# Swapping side chains on a minibinder for a PAS domain-containing protein

The starting design is a 69-residue minibinder that rests two helices against its target, a PAS domain-containing protein from the fungus Coniochaeta.

Target: MNSWEASALEYQYGSGTAVDMRQPISARRTDNTIFHPALYTSSGVDVMAILMQIYSRPNPQVYLGAIDASCPMIIVDLKQHDYPIVYASDAFSILTGYSNHEIIGSNCRFLQAPPGKAPKPTKEQREAVRIMRHAVKTNQECQLTVTNYRKDGSKFSNYLTMIPVVWNSRDGTPNYSVGLQVEVEA

Starting design: SKEKKKKLKKEFEERKKELDKYRKMLEKMLAEAIKTGGPNSPDADKLRGLLSLNKSLVERFVRDYEEQL

The two are predicted to dock like this:
């Protein structure tokens, strides 16, 4: 069990804040939204609420079609050290070959090289990392193609979409990032 | 142990009810979106996608629970 799965099992309702769950999820835009510890994952991340916020976000910078069960997807926690993955869809596991327990708690950089090898980035890969890092730092959306590696060591071109999300955030700044992946031809 | 298994079952049932509440809410929102914009509107497409995801999450949650028994 990684450290935040343990934290999710012991999660307590936030002191001094309450959320009326009778209201539609899309109508809740404040940091008062409550993490419910077992919704959809053992980490307690409320995936449904986060996705609803993506569709209702006030300043969309990228186009999104419908997201469904076939979409490779991860969610990372931007307020925790090293941006650990807190949710990964089954489709992400199928795409990458990594199991859920291998993914949760890790930074997504493990995709940047075959297992057990250090990344040897091309100029293009270094630029992609720079663009992603800048988007995270500036709370911006981004879409770009990056080279990633499956657990079996094979590489694939990943058309990555990253969207920052404010969900139950004390200061109103993004505390999660949703990553959507589509394998494309190089 | 019996105590761990009993606690796990109670937590499973509570979580299952929350997933069902999301499903019911999404079904209501979809019906409203169809009434407002038609069955092929962008909002209806997005809500059907979310219902598909909710179903997949329920199936994963049930599978994970059964593997811990």
């Amino acid at each position: 069990m990684n450290s935040w799965e343990a934290s999710a099992l012991e999660y307590q309702y936030g002191s001094g804040t309450a959320v009326d769950m009778r209201q539609p999820i899309s109508a809740r835009r404040t940091d008062n939204t409550i993490f419910h510890p077992a919704l959809y994952t053992s980490s307690g991340v409320d995936v449904m609420a986060i996705l609803m916020q993506i569709y209702s976000r006030p300043n969309p910078q990228v186009y999104l079609g419908a997201i469904d069960a076939s979409c490779p997807m991860i969610i990372v926690d931007l307020k925790q050290h090293d941006y650990p993955i807190v949710y990964a869809s089954d489709a992400f596991s199928i795409l990458t070959g990594y199991s859920n327990h291998e993914i949760i708690g890790s930074n997504c950089r493990f995709l940047q090289a075959p297992p057990g090898k250090a990344p040897k980035p091309t100029k293009e890969q270094r630029e992609a990392v720079r663009i992603m890092r800048h988007a995270v730092k500036t709370n911006q959306e981004c879409q770009l193609t990056v080279t990633n590696y499956r657990k079996d060591g094979s590489k694939f071109s990943n058309y990555l979409t990253m969207i920052p999300v404010v969900w139950n955030s004390r200061d109103g700044t993004p505390n999660y990032s949703v990553g959507l992946q589509v394998e494309v031809e190089a | 142990s019996k105590e761990k298994k009993k606690k796990l079952k109670k937590e499973f049932e509570e979580r299952k009810k929350e997933l069902d509440k999301y499903r019911k809410m999404l079904e209501k929102m979809l019906a409203e979106a169809i009434k407002t914009g038609g069955p092929n509107s962008p909002d209806a497409d997005k809500l059907r996608g979310l219902l598909s995801l909710n179903k997949s999450l329920v199936e994963r949650f049930v599978r994970d629970y059964e593997e811990q028994l």

Helix 2 supplies most of the interface. Its Leu50, Leu53 and Leu57 cover a largely hydrophobic target patch of Tyr40, Met48, Leu51, Tyr55 and Tyr87, while its Arg60 and Arg63 form salt bridges with target Asp90. From helix 1, Arg15, Tyr22 and Met29 meet target His36, Met48 and Met52 respectively.

All structures and outcomes here are computed, and none has been checked by experiment. Each mutant carries two binder swaps and is built from and compared with the incumbent, the best design so far.

## Leucine 19 to methionine, leucine 50 to tryptophan

What happens when two leucines give way to longer side chains?

Computed binding drops steeply. Leu19 has no stable partner, but Leu50 nestles against target Met48, Leu51 and Tyr55. The model cannot place the mutant reliably, so crowding by the bulky tryptophan is only an inference.

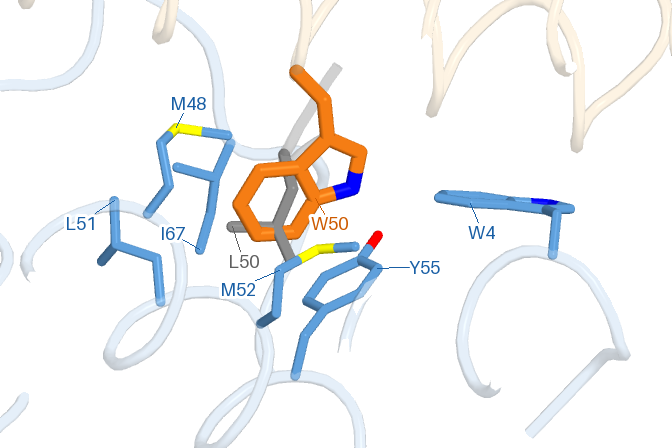
Leucine 50 to tryptophan, with the old side chain gray, the new one orange and target residues including Met48, Leu51 and Tyr55 blue. These views use one predicted model apiece and draw its polar contacts as dashes; a bond that most other predictions lack is treated as absent in the text.

## Glutamate 18 to threonine, arginine 60 to tyrosine

How does the binder fare without these two charges?

Predicted binding hardly changes, and the incumbent stays. Tyr60 keeps arginine's hydrogen bond to target Asn100 but loses the Asp90 salt bridge and the bond to Ala88's backbone. The binder shifts, and position 18, previously free, meets target Ser43 and Val45, which may compensate.

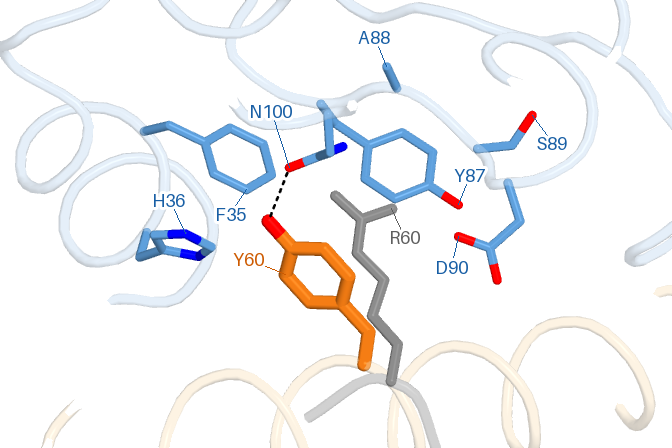
Arginine 60 to tyrosine beside target Ala88, Asp90 and Asn100.

## Arginine 15 to phenylalanine, leucine 50 to asparagine

What do a ring on helix 1 and an amide on helix 2 do?

By the model, this mutant is far less likely to bind. Arg15 normally leans on target His36 and Leu50 on the hydrophobic patch, but no dependable arrangement emerges for their replacements. Burying polar asparagine is plausibly costly, though either swap could contribute.

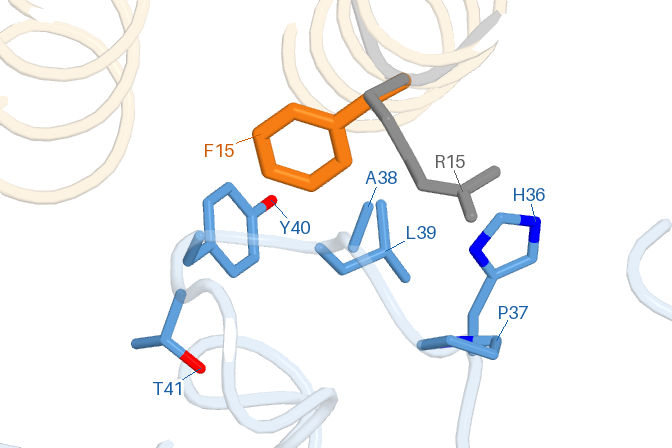
Arginine 15 to phenylalanine, overlaid on the incumbent's pose near target His36 and Leu39.

## Lysine 46 to tryptophan, leucine 50 to valine

Can bulk move one turn along helix 2?

The exchange is predicted to be harmful. Trp46 keeps lysine's contact with target Tyr55 and adds Ala66 and Ile67, while Val50 holds only target Met48. As the binder moves, its Leu19 reaches target Leu39 and its Asp43 hydrogen-bonds to Tyr55. These gains may not repay the lost leucine packing.

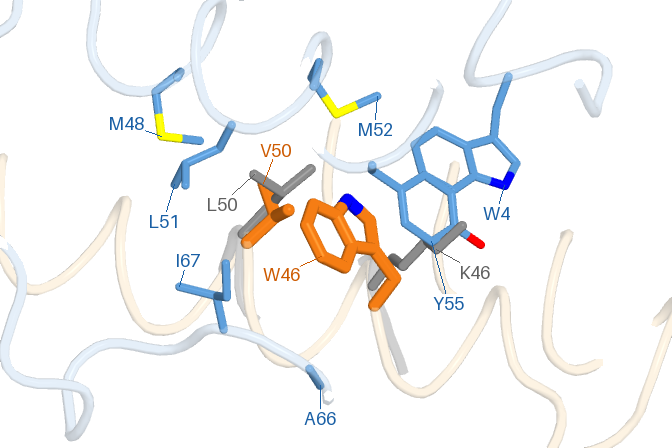
Lysine 46 to tryptophan and leucine 50 to valine near target Met48 and Tyr55, with the old binder superimposed.

## Arginine 15 to methionine, arginine 60 to leucine

Can hydrophobic side chains stand in for two arginines?

Computed binding goes down. Met15 adds target Phe35 to the existing His36 contact, and the shifted helix 1 gains packing elsewhere. Leu60, however, only grazes target Ala38. Losing arginine's salt bridge and both hydrogen bonds is the likelier cause.

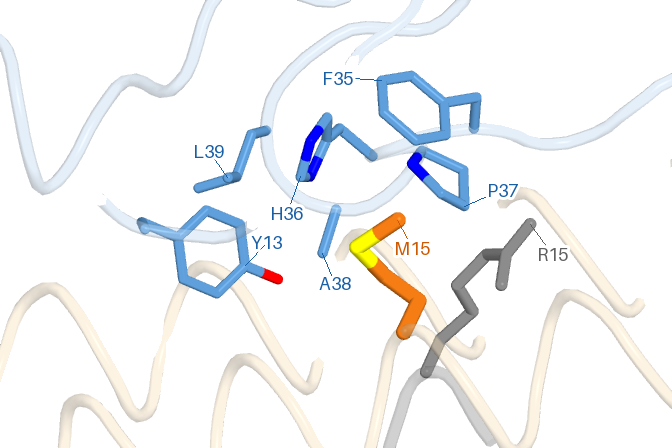
Arginine 15 to methionine beside target Phe35 and His36.

## Leucine 50 to lysine, arginine 60 to tyrosine

What if a positive charge moves from position 60 to 50?

Predicted binding falls sharply, leaving no trustworthy pose. Tyr60 is tolerated alongside Thr18, so suspicion falls on Lys50, which would put a charge where leucine covers target Met48, Leu51 and Tyr55.

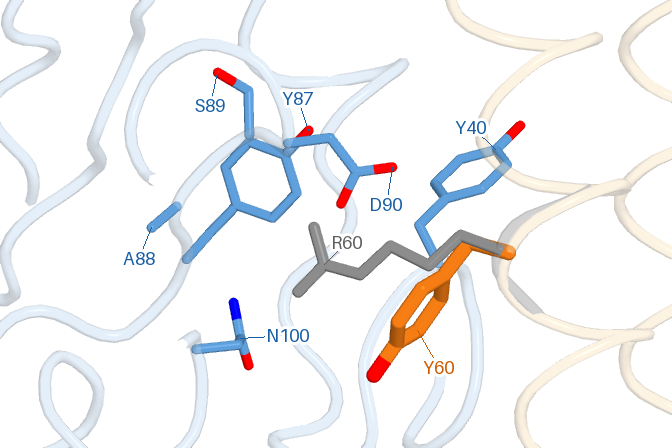
Arginine 60 to tyrosine, overlaid on the incumbent's pose near target Asp90 and Asn100.

## Leucine 47 to phenylalanine, leucine 53 to phenylalanine

How does helix 2 take two aromatic rings?

Computed binding goes up, and both swaps enter the incumbent. In an adjusted pose, Phe53 retains leucine's contacts with target Leu51 and Asp68 and extends to Ile67, Met73 and Tyr87. Position 47 has no lasting contact either way. Broader hydrophobic packing could explain the gain, but neither swap is tested alone.

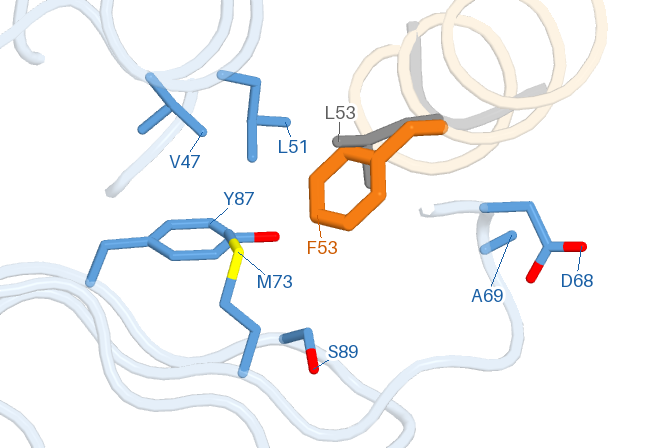
Leucine 53 to phenylalanine among target Leu51, Asp68, Met73 and Tyr87.

## Glutamate 11 to glutamine, aspartate 45 to threonine

Does neutralizing two acids matter?

The pair is predicted to be harmless, but is not kept. Glu11 skims target Thr33, whereas Gln11 lies against Phe35, and position 45 brushes target Ala66 as before. A shift also brings binder Met29 onto target Trp4. These peripheral contacts seem to count for little.

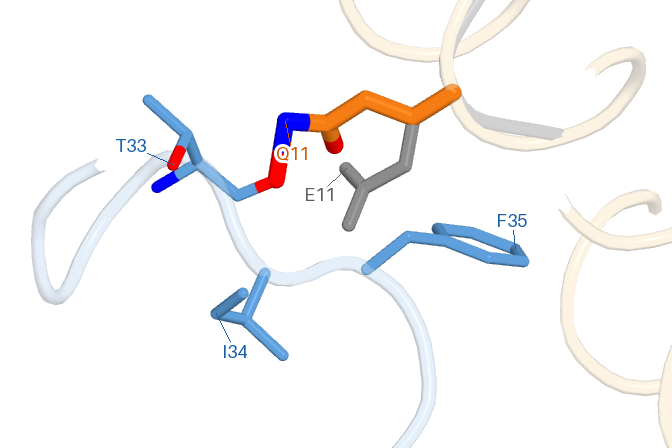
Glutamate 11 to glutamine near target Thr33 and Phe35, with the old binder superimposed.

## Glutamate 18 to aspartate, aspartate 64 to tyrosine

What comes of a shorter acid and an added ring?

Modelled binding stays about level, so the incumbent holds. With the binder repositioned, Asp18 finds target Ile25 where glutamate had no partner, and Tyr64 adds target Pro37 to aspartate's His36 contact. Extra contacts alone do not guarantee a better prediction.

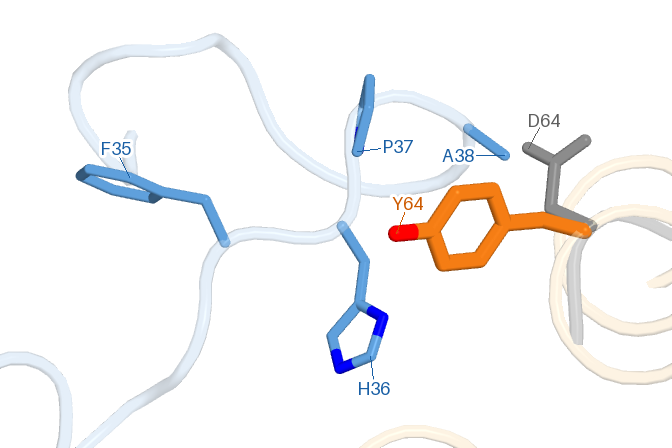
Aspartate 64 to tyrosine near target His36 and Pro37, with the old binder superimposed.

## Glutamate 18 to glycine, phenylalanine 53 to valine

What follows when both side chains shrink?

The mutant is more likely to bind, by the model, and becomes the incumbent. Val53 keeps only target Leu51 and Asp68 among phenylalanine's partners, and position 18 remains unengaged. The binder resettles, bringing its Leu57 onto target Val47. The contacts do not readily explain the gain, but position 53 evidently needs no ring.

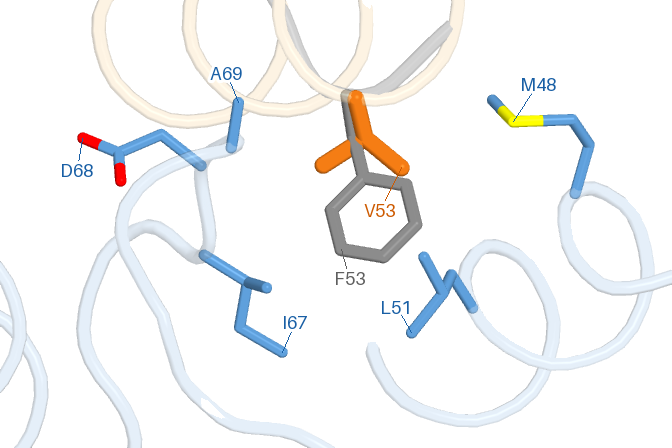
Phenylalanine 53 to valine near target Leu51 and Asp68, with the old binder superimposed.

## Methionine 29 to tyrosine, aspartate 43 to methionine

Is there room for larger residues here?

Computed binding plunges, and the mutant's placement is uncertain. In the incumbent, Met29 rests on target Met52 and Asp43 has no regular partner. A rigid ring may fit less well than flexible methionine, though an effect of Met43 cannot be excluded.

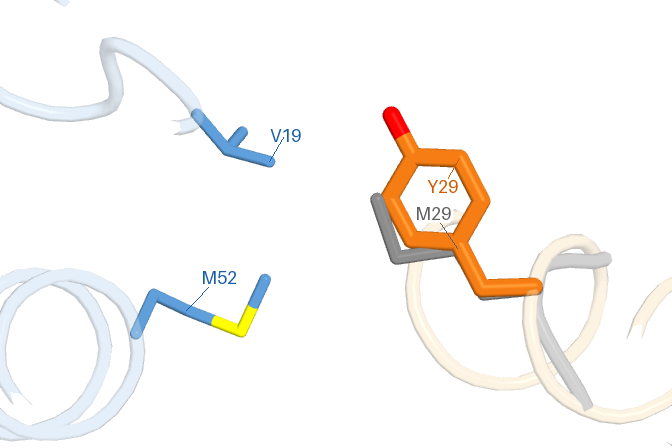
Methionine 29 to tyrosine, overlaid on the incumbent's pose near target Val19 and Met52.

## Methionine 29 to glycine, serine 52 to threonine

What if one side chain disappears and another gains a branch?

Together they are predicted to be very harmful. Gly29 loses the packing against target Met52, Thr52 loses serine's hydrogen bond to the backbone of target Ala69, and the binder sits in a different arrangement altogether. Glycine may also loosen helix 1.

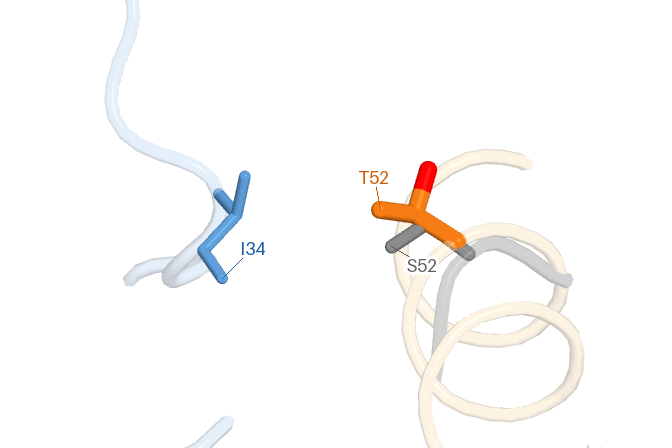
Serine 52 to threonine with target Ile34, the old binder superimposed on the new pose.

## Glycine 49 to arginine, arginine 60 to threonine

Can an arginine be relocated along helix 2?

The model finds binding much less likely. Where Gly49 skirts the target's Ile67 to Ala69 loop, Arg49 meets Ala66 and forms a salt bridge with Asp68. Thr60 gives up the bonds to target Ala88 and Asp90, and helix 1 slips off target Ala49 and Met52. The new bridge apparently cannot cover those losses.

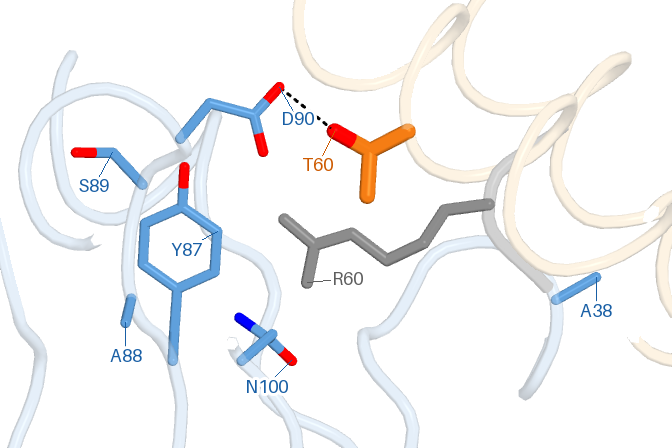
Arginine 60 to threonine beside target Ala88 and Asp90.

## Leucine 50 to aspartate, valine 53 to lysine

How do opposite charges fare one turn apart?

Predicted binding collapses, with no credible pose. Leu50 and Val53 both cover target Leu51, along with Tyr55 and Asp68 respectively. Lysine could in principle pair with that aspartate, but stripping water from two charges probably costs too much.

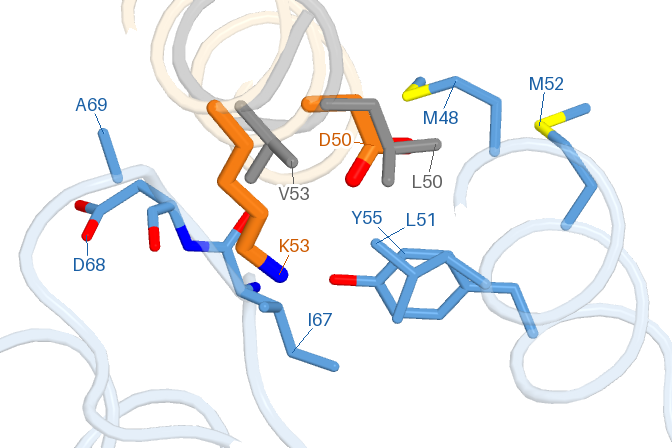
Leucine 50 to aspartate and valine 53 to lysine, overlaid on the incumbent's pose near target Leu51, Tyr55 and Asp68.

## Glycine 18 to isoleucine, phenylalanine 61 to leucine

What do two branched hydrophobic residues bring?

They are predicted to be helpful, and both join the incumbent. Neither old residue engages the target, whereas Ile18 lies against target His36 and Tyr40, and Leu61 lightly touches Tyr40. In the shifted pose, binder Arg15 hydrogen-bonds to target Leu39's backbone, while Tyr22 and Met29 release target Ala49 and Met52. A better hold on the loop around Tyr40 may outweigh that release.

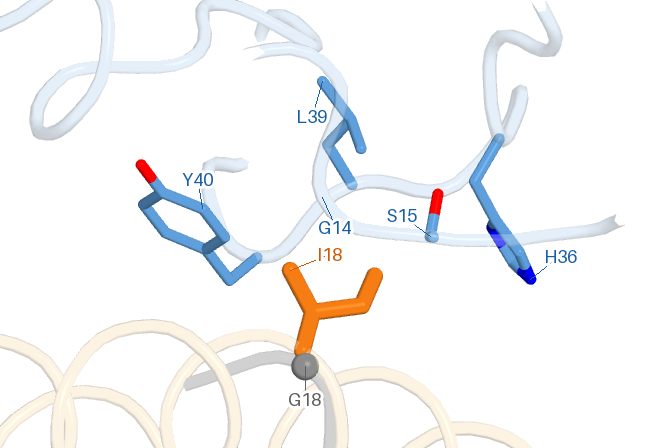
Glycine 18 to isoleucine near target His36, Leu39 and Tyr40, with the old binder superimposed.

## Tyrosine 22 to phenylalanine, phenylalanine 47 to tyrosine

Does it matter which ring carries a hydroxyl?

Computed binding goes far down. Tyr22 hydrogen-bonds to target Asp46 and touches Tyr40, Met48 and Met52. Phe22 keeps the methionines but trades the others for Ile34 and Leu51. The previously idle position 47 now meets target Tyr40, and binder Arg15 loses Leu39 and Tyr40. Either hydroxyl change could drive this rearrangement.

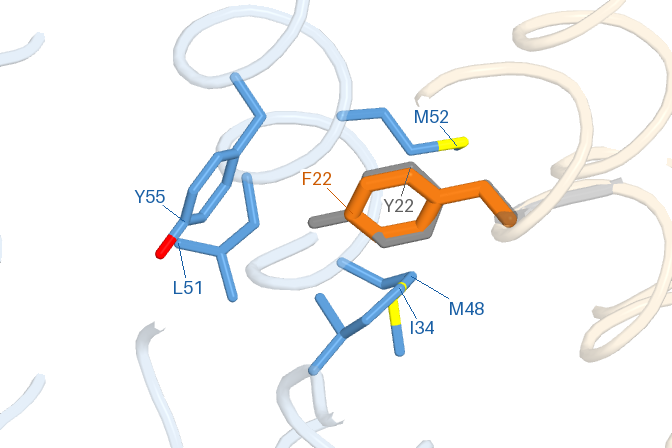
Tyrosine 22 to phenylalanine near target Ile34, Met48 and Met52, with the old binder superimposed.

## Tyrosine 22 to glutamate, serine 52 to leucine

What if the ring becomes an acid and the serine turns hydrophobic?

This mutant is less likely to bind, by the model. Glu22 hydrogen-bonds to target Tyr40 and still touches Met48, but sits near Asp46, where repulsion is likely. Leu52 exchanges serine's bond to target Ala69 for packing on Asp68. The accompanying shift adds contacts for binder Leu50 and Val53, seemingly too little to compensate.

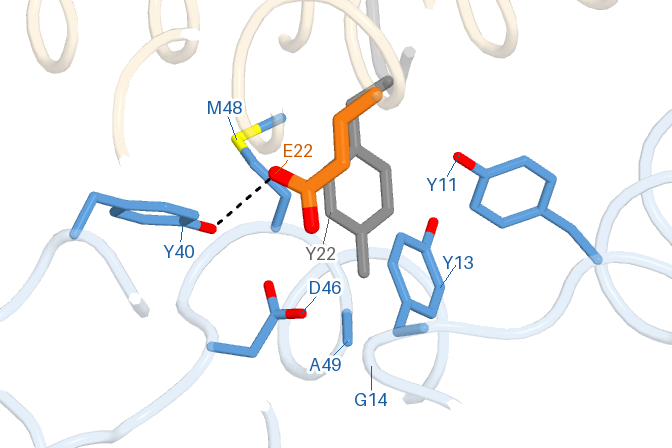
Tyrosine 22 to glutamate beside target Tyr40, Asp46 and Met48.

## The best design and what the target wants

The best design carries glutamate 18 to isoleucine, leucine 47 to phenylalanine, leucine 53 to valine and phenylalanine 61 to leucine. Its computed binding is far above the start's, and its interface is modelled with confidence.

Final design: SKEKKKKLKKEFEERKKILDKYRKMLEKMLAEAIKTGGPNSPDADKFRGLLSVNKSLVERLVRDYEEQL

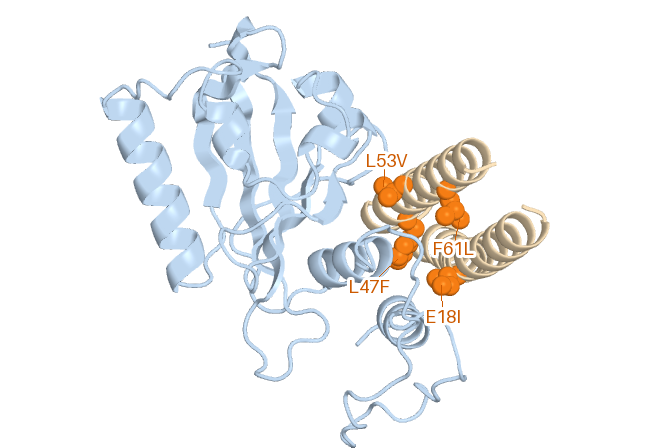
The final complex, with the target pale blue, the binder pale orange and side chains that differ from the start as orange spheres.

Because swaps come in pairs, each position's role is inferred. The predictions favor a hydrophobic face on helix 2, with Leu50 over target Leu51 and Tyr55, a nonpolar residue at 53, where valine suffices, and Leu57 against target Tyr40, Val47, Met48 and Tyr87. On helix 1, they favor Arg15 and Ile18 against the target's His36 to Tyr40 loop.

Around this core they favor polar anchors: binder Tyr22 bonded to target Asp46, Ser52 to the backbone of target Ala69, and Arg60 and Arg63 to target Asp90. They argue against replacing Leu50, charging the hydrophobic face, disturbing Tyr22, Met29 or Ser52, or putting leucine or threonine at 60, even when new contacts appear elsewhere.